The target is an S4 domain-containing protein from Tissierellia: MRLDKFLKVSRIIKRRTVAKDAVVNGFIKLNGNPAKPGSEVKLGDVISFESNRGNSKFVVIGLTQKDEAYVRMANENE

The starting nanobody, numbered sequentially along its chain: QVQLQESGGGLVQAGGSLRLSCAASGTISDDYIMGWYRQAPGKQREWVAGILGYDITNYADFVKGRFTISRDNAKNTVFLQMNSLKPEDTAVYYCNRKPPAPGGEPGPWGKGTQVTVSS

This is the structural model for those sequences.
Amino acid sequence: MRLDKFLKVSRIIKRRTVAKDAVVNGFIKLNGNPAKPGSEVKLGDVISFESNRGNSKFVVIGLTQKDEAYVRMANENE
Amino acid sequence: QVQLQESGGGLVQAGGSLRLSCAASGTISDDYIMGWYRQAPGKQREWVAGILGYDITNYADFVKGRFTISRDNAKNTVFLQMNSLKPEDTAVYYCNRKPPAPGGEPGPWGKGTQVTVSS
């Protein structure tokens, strides 16, 4: 699944256009590196970005609406 | 046609703090990236920080946790809190908005606000 779509469907970013802009303009890291516009999301990937409330960090645990959840919060070791 | 005006610059000693403001003449859409840029004499203008939506932020490496970009709830003012200022931060600071499309250009530049950091 493309990263911008994943950010929207997982509700990390409410609007698809905002999610796309966040990826294109380098706001999103994938596995610690700035995400590329064509990035794809895989199980076990770590998605992170800075926010005014501190850093947000998520582990990908699902890729479909049939999964129980798309993400969990990363723990301090991840 | 939203207009932007920078303010809050001044003279400060090294290690000091300033808070810059970017006042818009009206509400700016959440889809626009608001950014701070700076230009020192004889240098190219460089990006400093960006904010998308209410709280998604990004920073240039050279401000490494010293600067904080934020946006008020009315969505018409963007701030840059600058802490631990260095003489190298001396520049004219500009805010601008960038449309969401890839390759979109910032709008026209304003006059900016001068920040001068003395040693």

All structures and binding effects here are computed, not measured, and may be mistaken.

The first round changes the binder by Tyr54Asp/Asp55Glu/Ala101Gly. In CDR2, Tyr54 and Asp55 make backbone hydrogen bonds to target Asn52, while Ala101 in CDR3 grazes target Asp21. The predicted effect is improved binding, and this becomes the working design. Both bonds persist, Glu55 forms a salt bridge with target Arg53, and the Gly101 backbone bonds to target Asp21. Either addition could contribute.

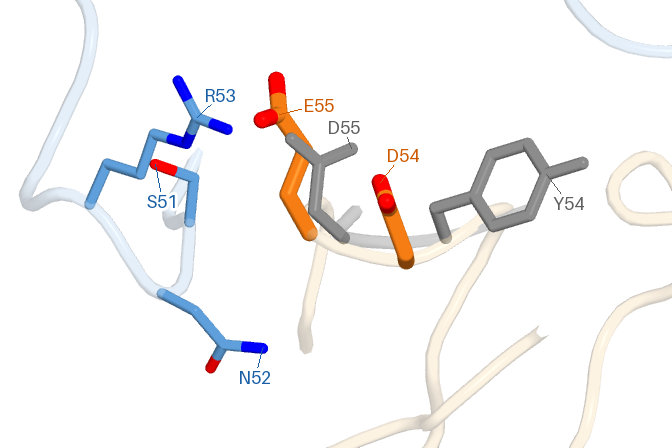
Asp55Glu and Tyr54Asp beside target Ser51, Asn52 and Arg53, with old side chains gray, new ones orange and target residues blue. In every panel, a dashed line is a polar contact in that particular model; a bond that most other predictions lack is treated as absent in the text.

Tyr32Ala trims a CDR1 residue with no stable target contact. The prediction is enhanced binding, and the change is kept. Ala32 makes no stable contact either, but binder Lys98 now rests against target Asn25, suggesting an indirect benefit.

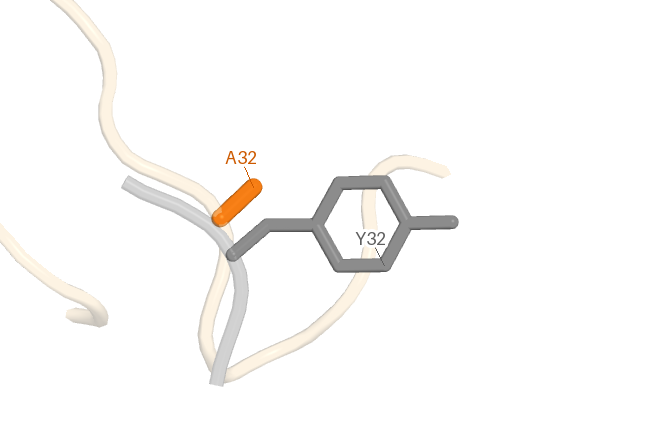
Tyr32Ala, with no target residue near enough to draw.

Next comes Leu52Trp/Thr57Ile/Pro100Val. Leu52 lies against target Val18, Ala22 and Phe27, Thr57 pairs backbones with target Glu50, and Pro100 brushes target Asp21. Predicted affinity is greatly diminished. The variant cannot be placed reliably on the target; tryptophan may overfill the hydrophobic patch, though its effect is not isolated.

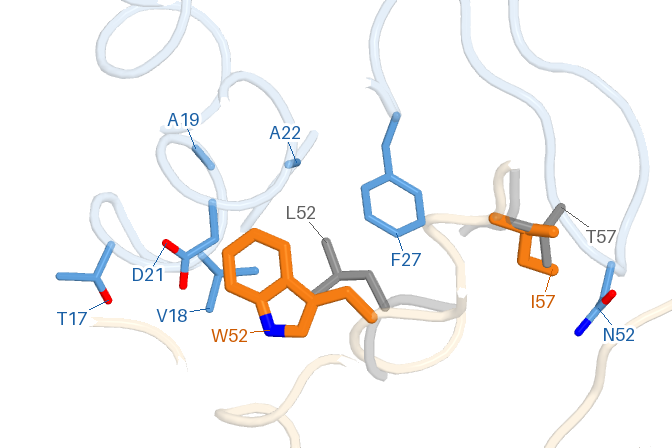
Leu52Trp and Thr57Ile laid onto the earlier pose, near target Val18, Ala22, Phe27 and Asn52.

Lys98Thr/Pro100Val alters CDR3, where Lys98 hydrogen-bonds to and leans on target Asn25, and Pro100 skims target Asp21. Should these changes be made, recognition is expected to deteriorate sharply. No dependable complex emerges. Losing the lysine's contacts may matter, as may the valine shared with the previous round.

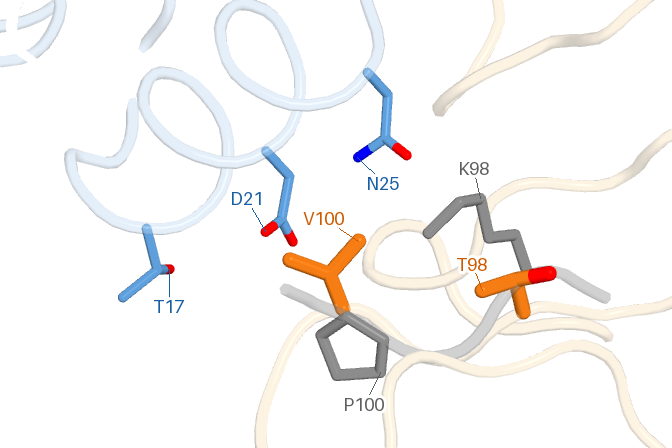
Lys98Thr/Pro100Val laid onto the earlier pose, near target Thr17, Asp21 and Asn25.

Gly50Pro/Gly101Ala replaces two glycines, the first just reaching target Phe27, the second target Asp21 and Val24. This binder is predicted to bind far more weakly than the working design. Pro50 presses on target Phe27 and binder Tyr59 gains a backbone bond to target Glu50, but Ala101 has no lasting contact. Either site may need glycine's small size or flexibility.

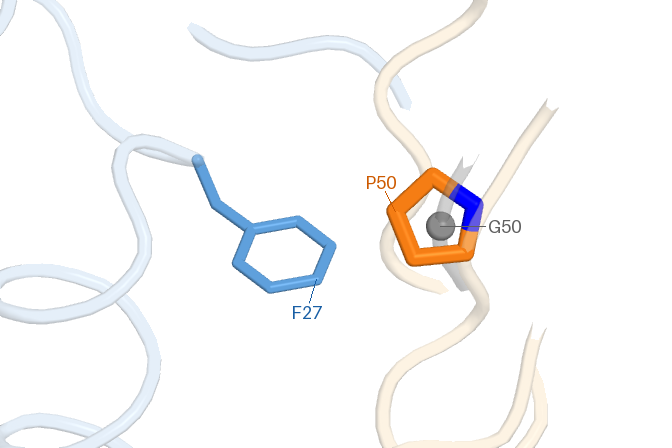
Gly50Pro beside target Phe27.

Lys98Ile/Pro99Gly/Gly104Arg replaces the lysine bonded to target Asn25 and two CDR3 residues without steady contacts. Modelled in complex, the variant is seemingly a stronger binder, and it becomes the working design. Ile98 lies against target Asn25 and Phe27, while Gly99 and Arg104 find no regular partner. Binder Ile33 shifts from target Asn25 to Val18 and Ala22, binder Leu52 trades target Phe27 for Ile13, and binder Asp31 leaves target Val18. Better nonpolar packing may outweigh the lost hydrogen bond.

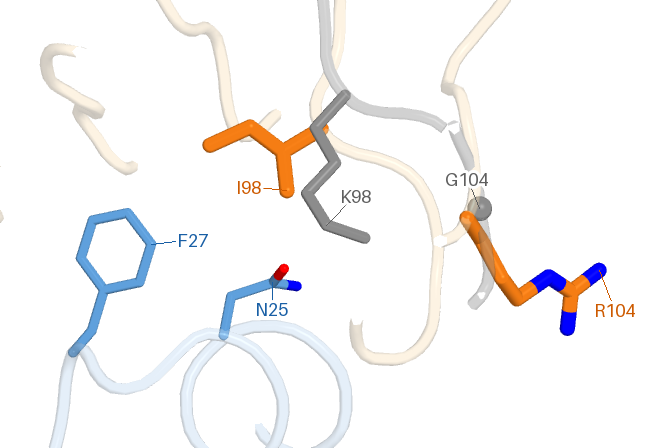
Lys98Ile and Gly104Arg, with target Asn25 and Phe27.

Ile51Thr changes a CDR2 residue in glancing contact with target Phe27 and Asn52. Its computed effect is to reduce binding. Thr51 still grazes the phenylalanine, so contacts explain little; a smaller, polar residue may support the loop less well.

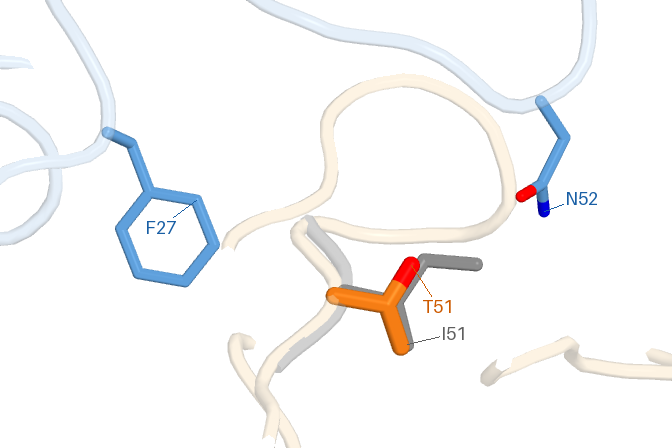
Ile51Thr near target Phe27 and Asn52.

Asp31Glu lengthens the CDR1 acid that forms a salt bridge with target Arg15. The prediction is reduced binding. Glu31 keeps the bridge and adds packing against target Arg15 and Val18. However, binder Ile33 loses target Val18 and Ala22, and target Ile13 passes from binder Leu52 to Ile56. The extra length may displace neighbouring hydrophobic contacts.

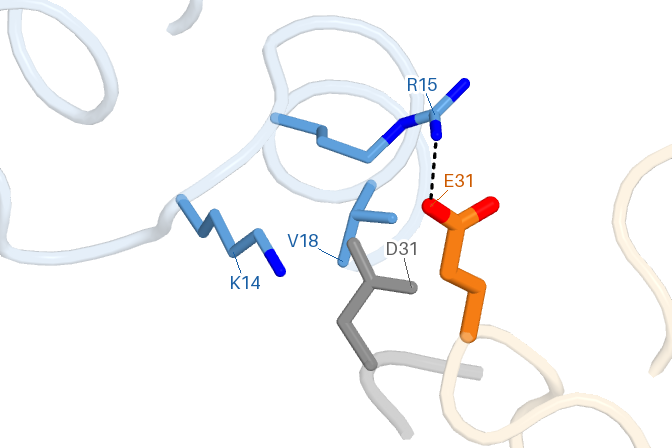
Asp31Glu beside target Lys14, Arg15 and Val18.

In Asp54Glu/Pro102Asn, the old aspartate makes a backbone bond to target Asn52, and the proline has no steady partner. Predicted affinity is about the same, and the working design stands. Glu54 keeps the bond, as a main-chain interaction should allow, and Asn102 only brushes target Asp21.

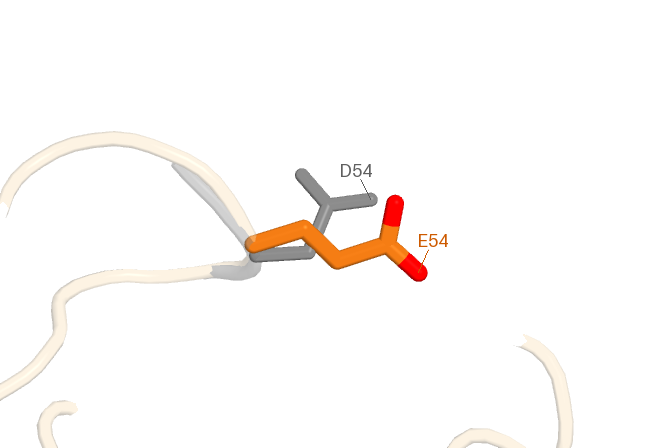
Asp54Glu, with no target residue close enough to show.

Gly50Thr/Asp54Trp/Gly99Leu enlarges the glycine grazing target Phe27, the aspartate bonded to target Asn52, and a glycine without stable contacts. With these changes, recognition is expected to deteriorate greatly. No trustworthy pose results. Crowding at binder position 50 is one possible cause.

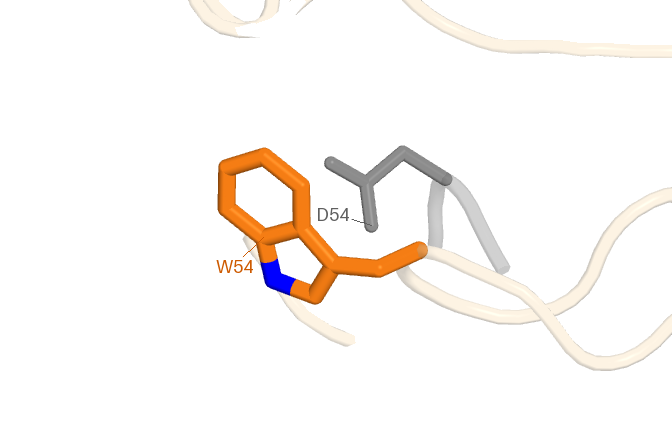
Asp54Trp, with no target residue in drawing range.

Gly50Phe/Glu55Gln replaces the same glycine by target Phe27, along with the glutamate engaging target Ser51, Asn52 and Arg53. This binder is computed to bind much more weakly. Phe50 meets the target's ring, but Gln55 keeps only its backbone bond, and binder Ile33 loses target Val18 and Ala22. Both added bulk and lost charge plausibly hurt.

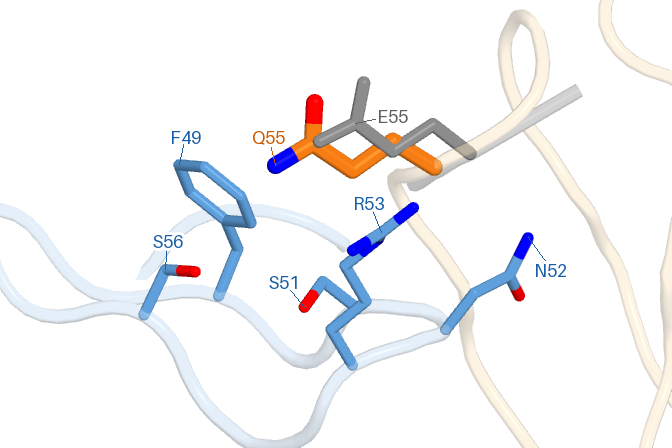
Glu55Gln near target Ser51, Asn52 and Arg53.

Asp30Tyr/Thr57Met exchanges a CDR1 acid lightly touching target Lys14 and the threonine paired with the backbone of target Glu50. As modelled, the variant seems a far weaker binder. Met57 keeps the pairing and reaches target Ser51 and Asn52, Tyr30 holds no contact, and target Val18 passes from binder Ile33 to Asp31. These contacts do not clearly explain so large a loss.

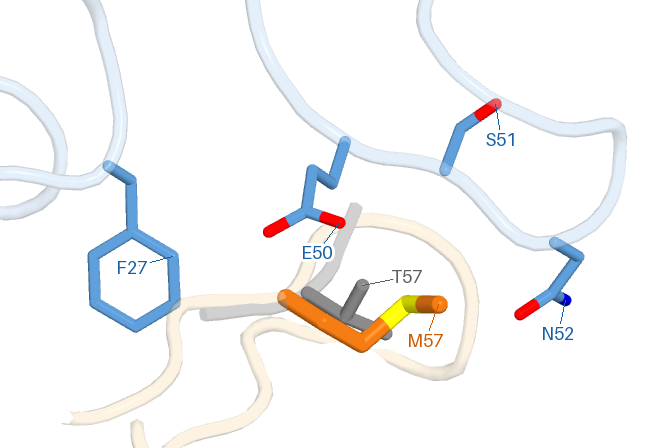
Thr57Met among target Phe27, Glu50, Ser51 and Asn52.

Thr57Ile/Asn58Gly alters that threonine and its neighbour, which hydrogen-bonds to the backbone of target Asn25 and Gly26 and lies against Phe27. What the pair does to predicted binding is reduce it severely. The binder finds no convincing placement. Glycine cannot supply asparagine's side-chain bonds, though Ile57 may share the blame.

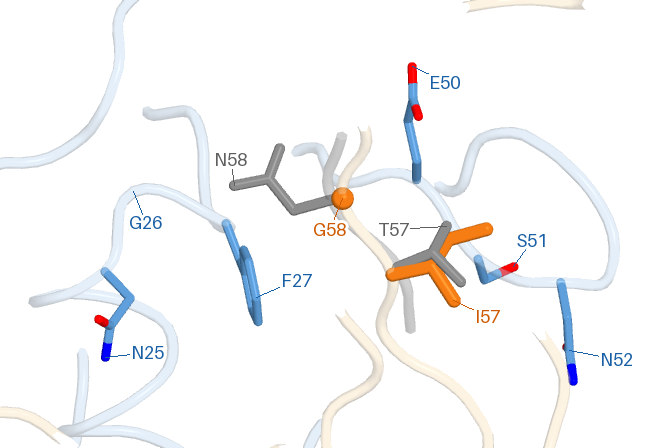
Thr57Ile/Asn58Gly near target Asn25, Gly26, Phe27 and Glu50.

Ile28Leu/Pro100Gly changes a CDR1 residue without steady contacts and the proline skimming target Asp21. The prediction is enhanced binding, and both are carried forward. Leu28 remains unengaged, while the Gly100 backbone hydrogen-bonds to target Asp21. Glycine offers flexibility and an amide hydrogen that proline lacks, a likely explanation, although it is not tested alone.

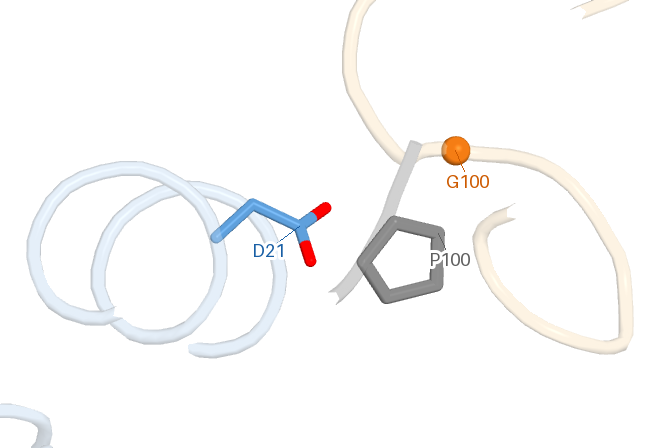
Pro100Gly beside target Asp21, with the old binder laid onto the new pose.

Asp54Tyr/Glu55Asp/Pro106Leu restores two starting residues where the binder meets target Ser51 to Arg53, and replaces a proline lacking stable contacts. Computed affinity is essentially retained, and the working design stays. Both backbone bonds to target Asn52 survive, and Asp55 also bridges to target Arg53, so either acid seems adequate. Elsewhere, a new bond from binder Gly99 to target Asn25 may offset the loss of those from binder Asp30 and Gly100 to target Lys14 and Asp21.

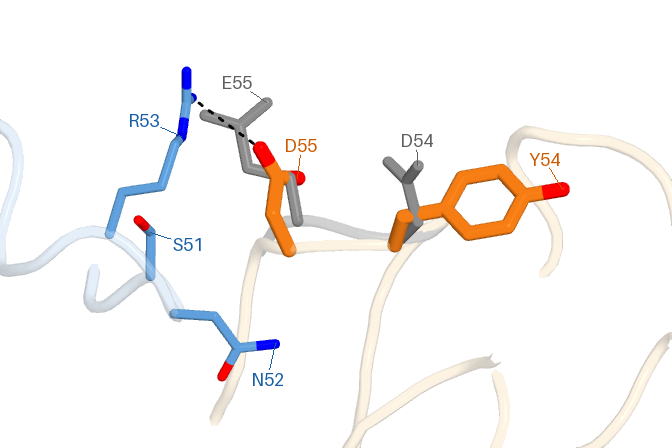
Glu55Asp and Asp54Tyr beside target Ser51, Asn52 and Arg53.

Ser29Glu/Gly50Val changes residues that just reach target Arg15 and Phe27, respectively. Should both be made, recognition is predicted to deteriorate steeply. Glu29 stays marginal. Val50 and binder Leu52 settle against target Phe27, while binder Ile33 loses target Ala22 and binder Ile98 loses target Asn25. A side chain at position 50 may again disturb the surrounding fit.

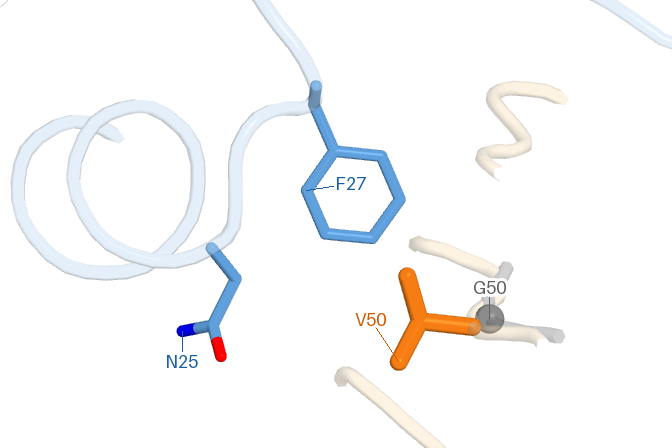
Gly50Val near target Asn25 and Phe27.

Asp30Ser/Ile51Val/Thr57Pro replaces the acid now bridged to target Lys14, the isoleucine grazing target Phe27 and Asn52, and the threonine paired with target Glu50. This binder is expected to bind far more weakly, and its position on the target is unresolved. Serine lacks the charge and proline the backbone hydrogen of the old residues, either of which could matter.

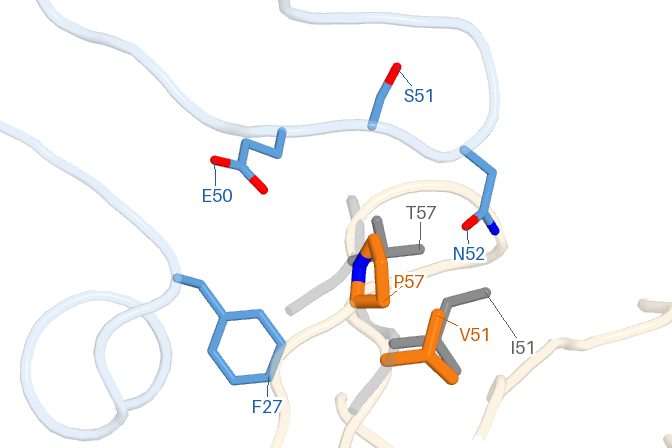
Thr57Pro and Ile51Val near target Phe27, Glu50, Ser51 and Asn52.

The best design overall carries Ile28Leu/Tyr32Ala/Tyr54Asp/Asp55Glu/Lys98Ile/Pro99Gly/Pro100Gly/Ala101Gly/Gly104Arg. It has a confidently modelled interface and is predicted to bind far better than the starting nanobody.

Its sequence is: QVQLQESGGGLVQAGGSLRLSCAASGTLSDDAIMGWYRQAPGKQREWVAGILGDEITNYADFVKGRFTISRDNAKNTVFLQMNSLKPEDTAVYYCNRIGGGPGREPGPWGKGTQVTVSS

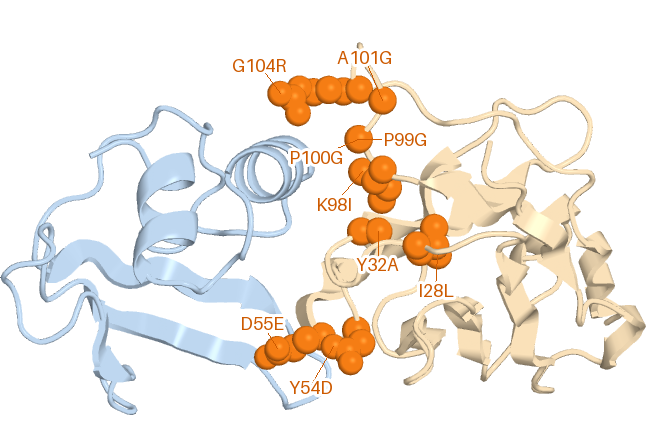
The final complex, with the target pale blue, the binder pale orange and side chains that differ from the start as orange spheres.

The predictions favor aliphatic side chains at binder positions 33, 52, 56 and 98, covering the target surface around Ile13, Val18, Ala22, Asn25, Phe27 and Phe49. Alongside, the backbone of binder residues 54, 55 and 57 bonds to target Asn52 and Glu50, and binder Asn58 holds the target backbone at Asn25 and Gly26. Charges are complementary: binder Asp30, Asp31 and either acid at 55 meet target Lys14, Arg15 and Arg53. A glycine-rich CDR3 is also favored, with Gly100 and Arg104 both engaging target Asp21 in the final model.

Single changes argue against lengthening binder Asp31 or putting threonine at 51. Every variant replacing binder Gly50 or Thr57, or placing valine at 100, is predicted to be much weaker, as are those with Trp52, Gln55 or Gly58, though none of these changes is tried alone. Added contacts often accompany weaker predicted binding, so the models favor preserving the existing fit over adding bulk to it.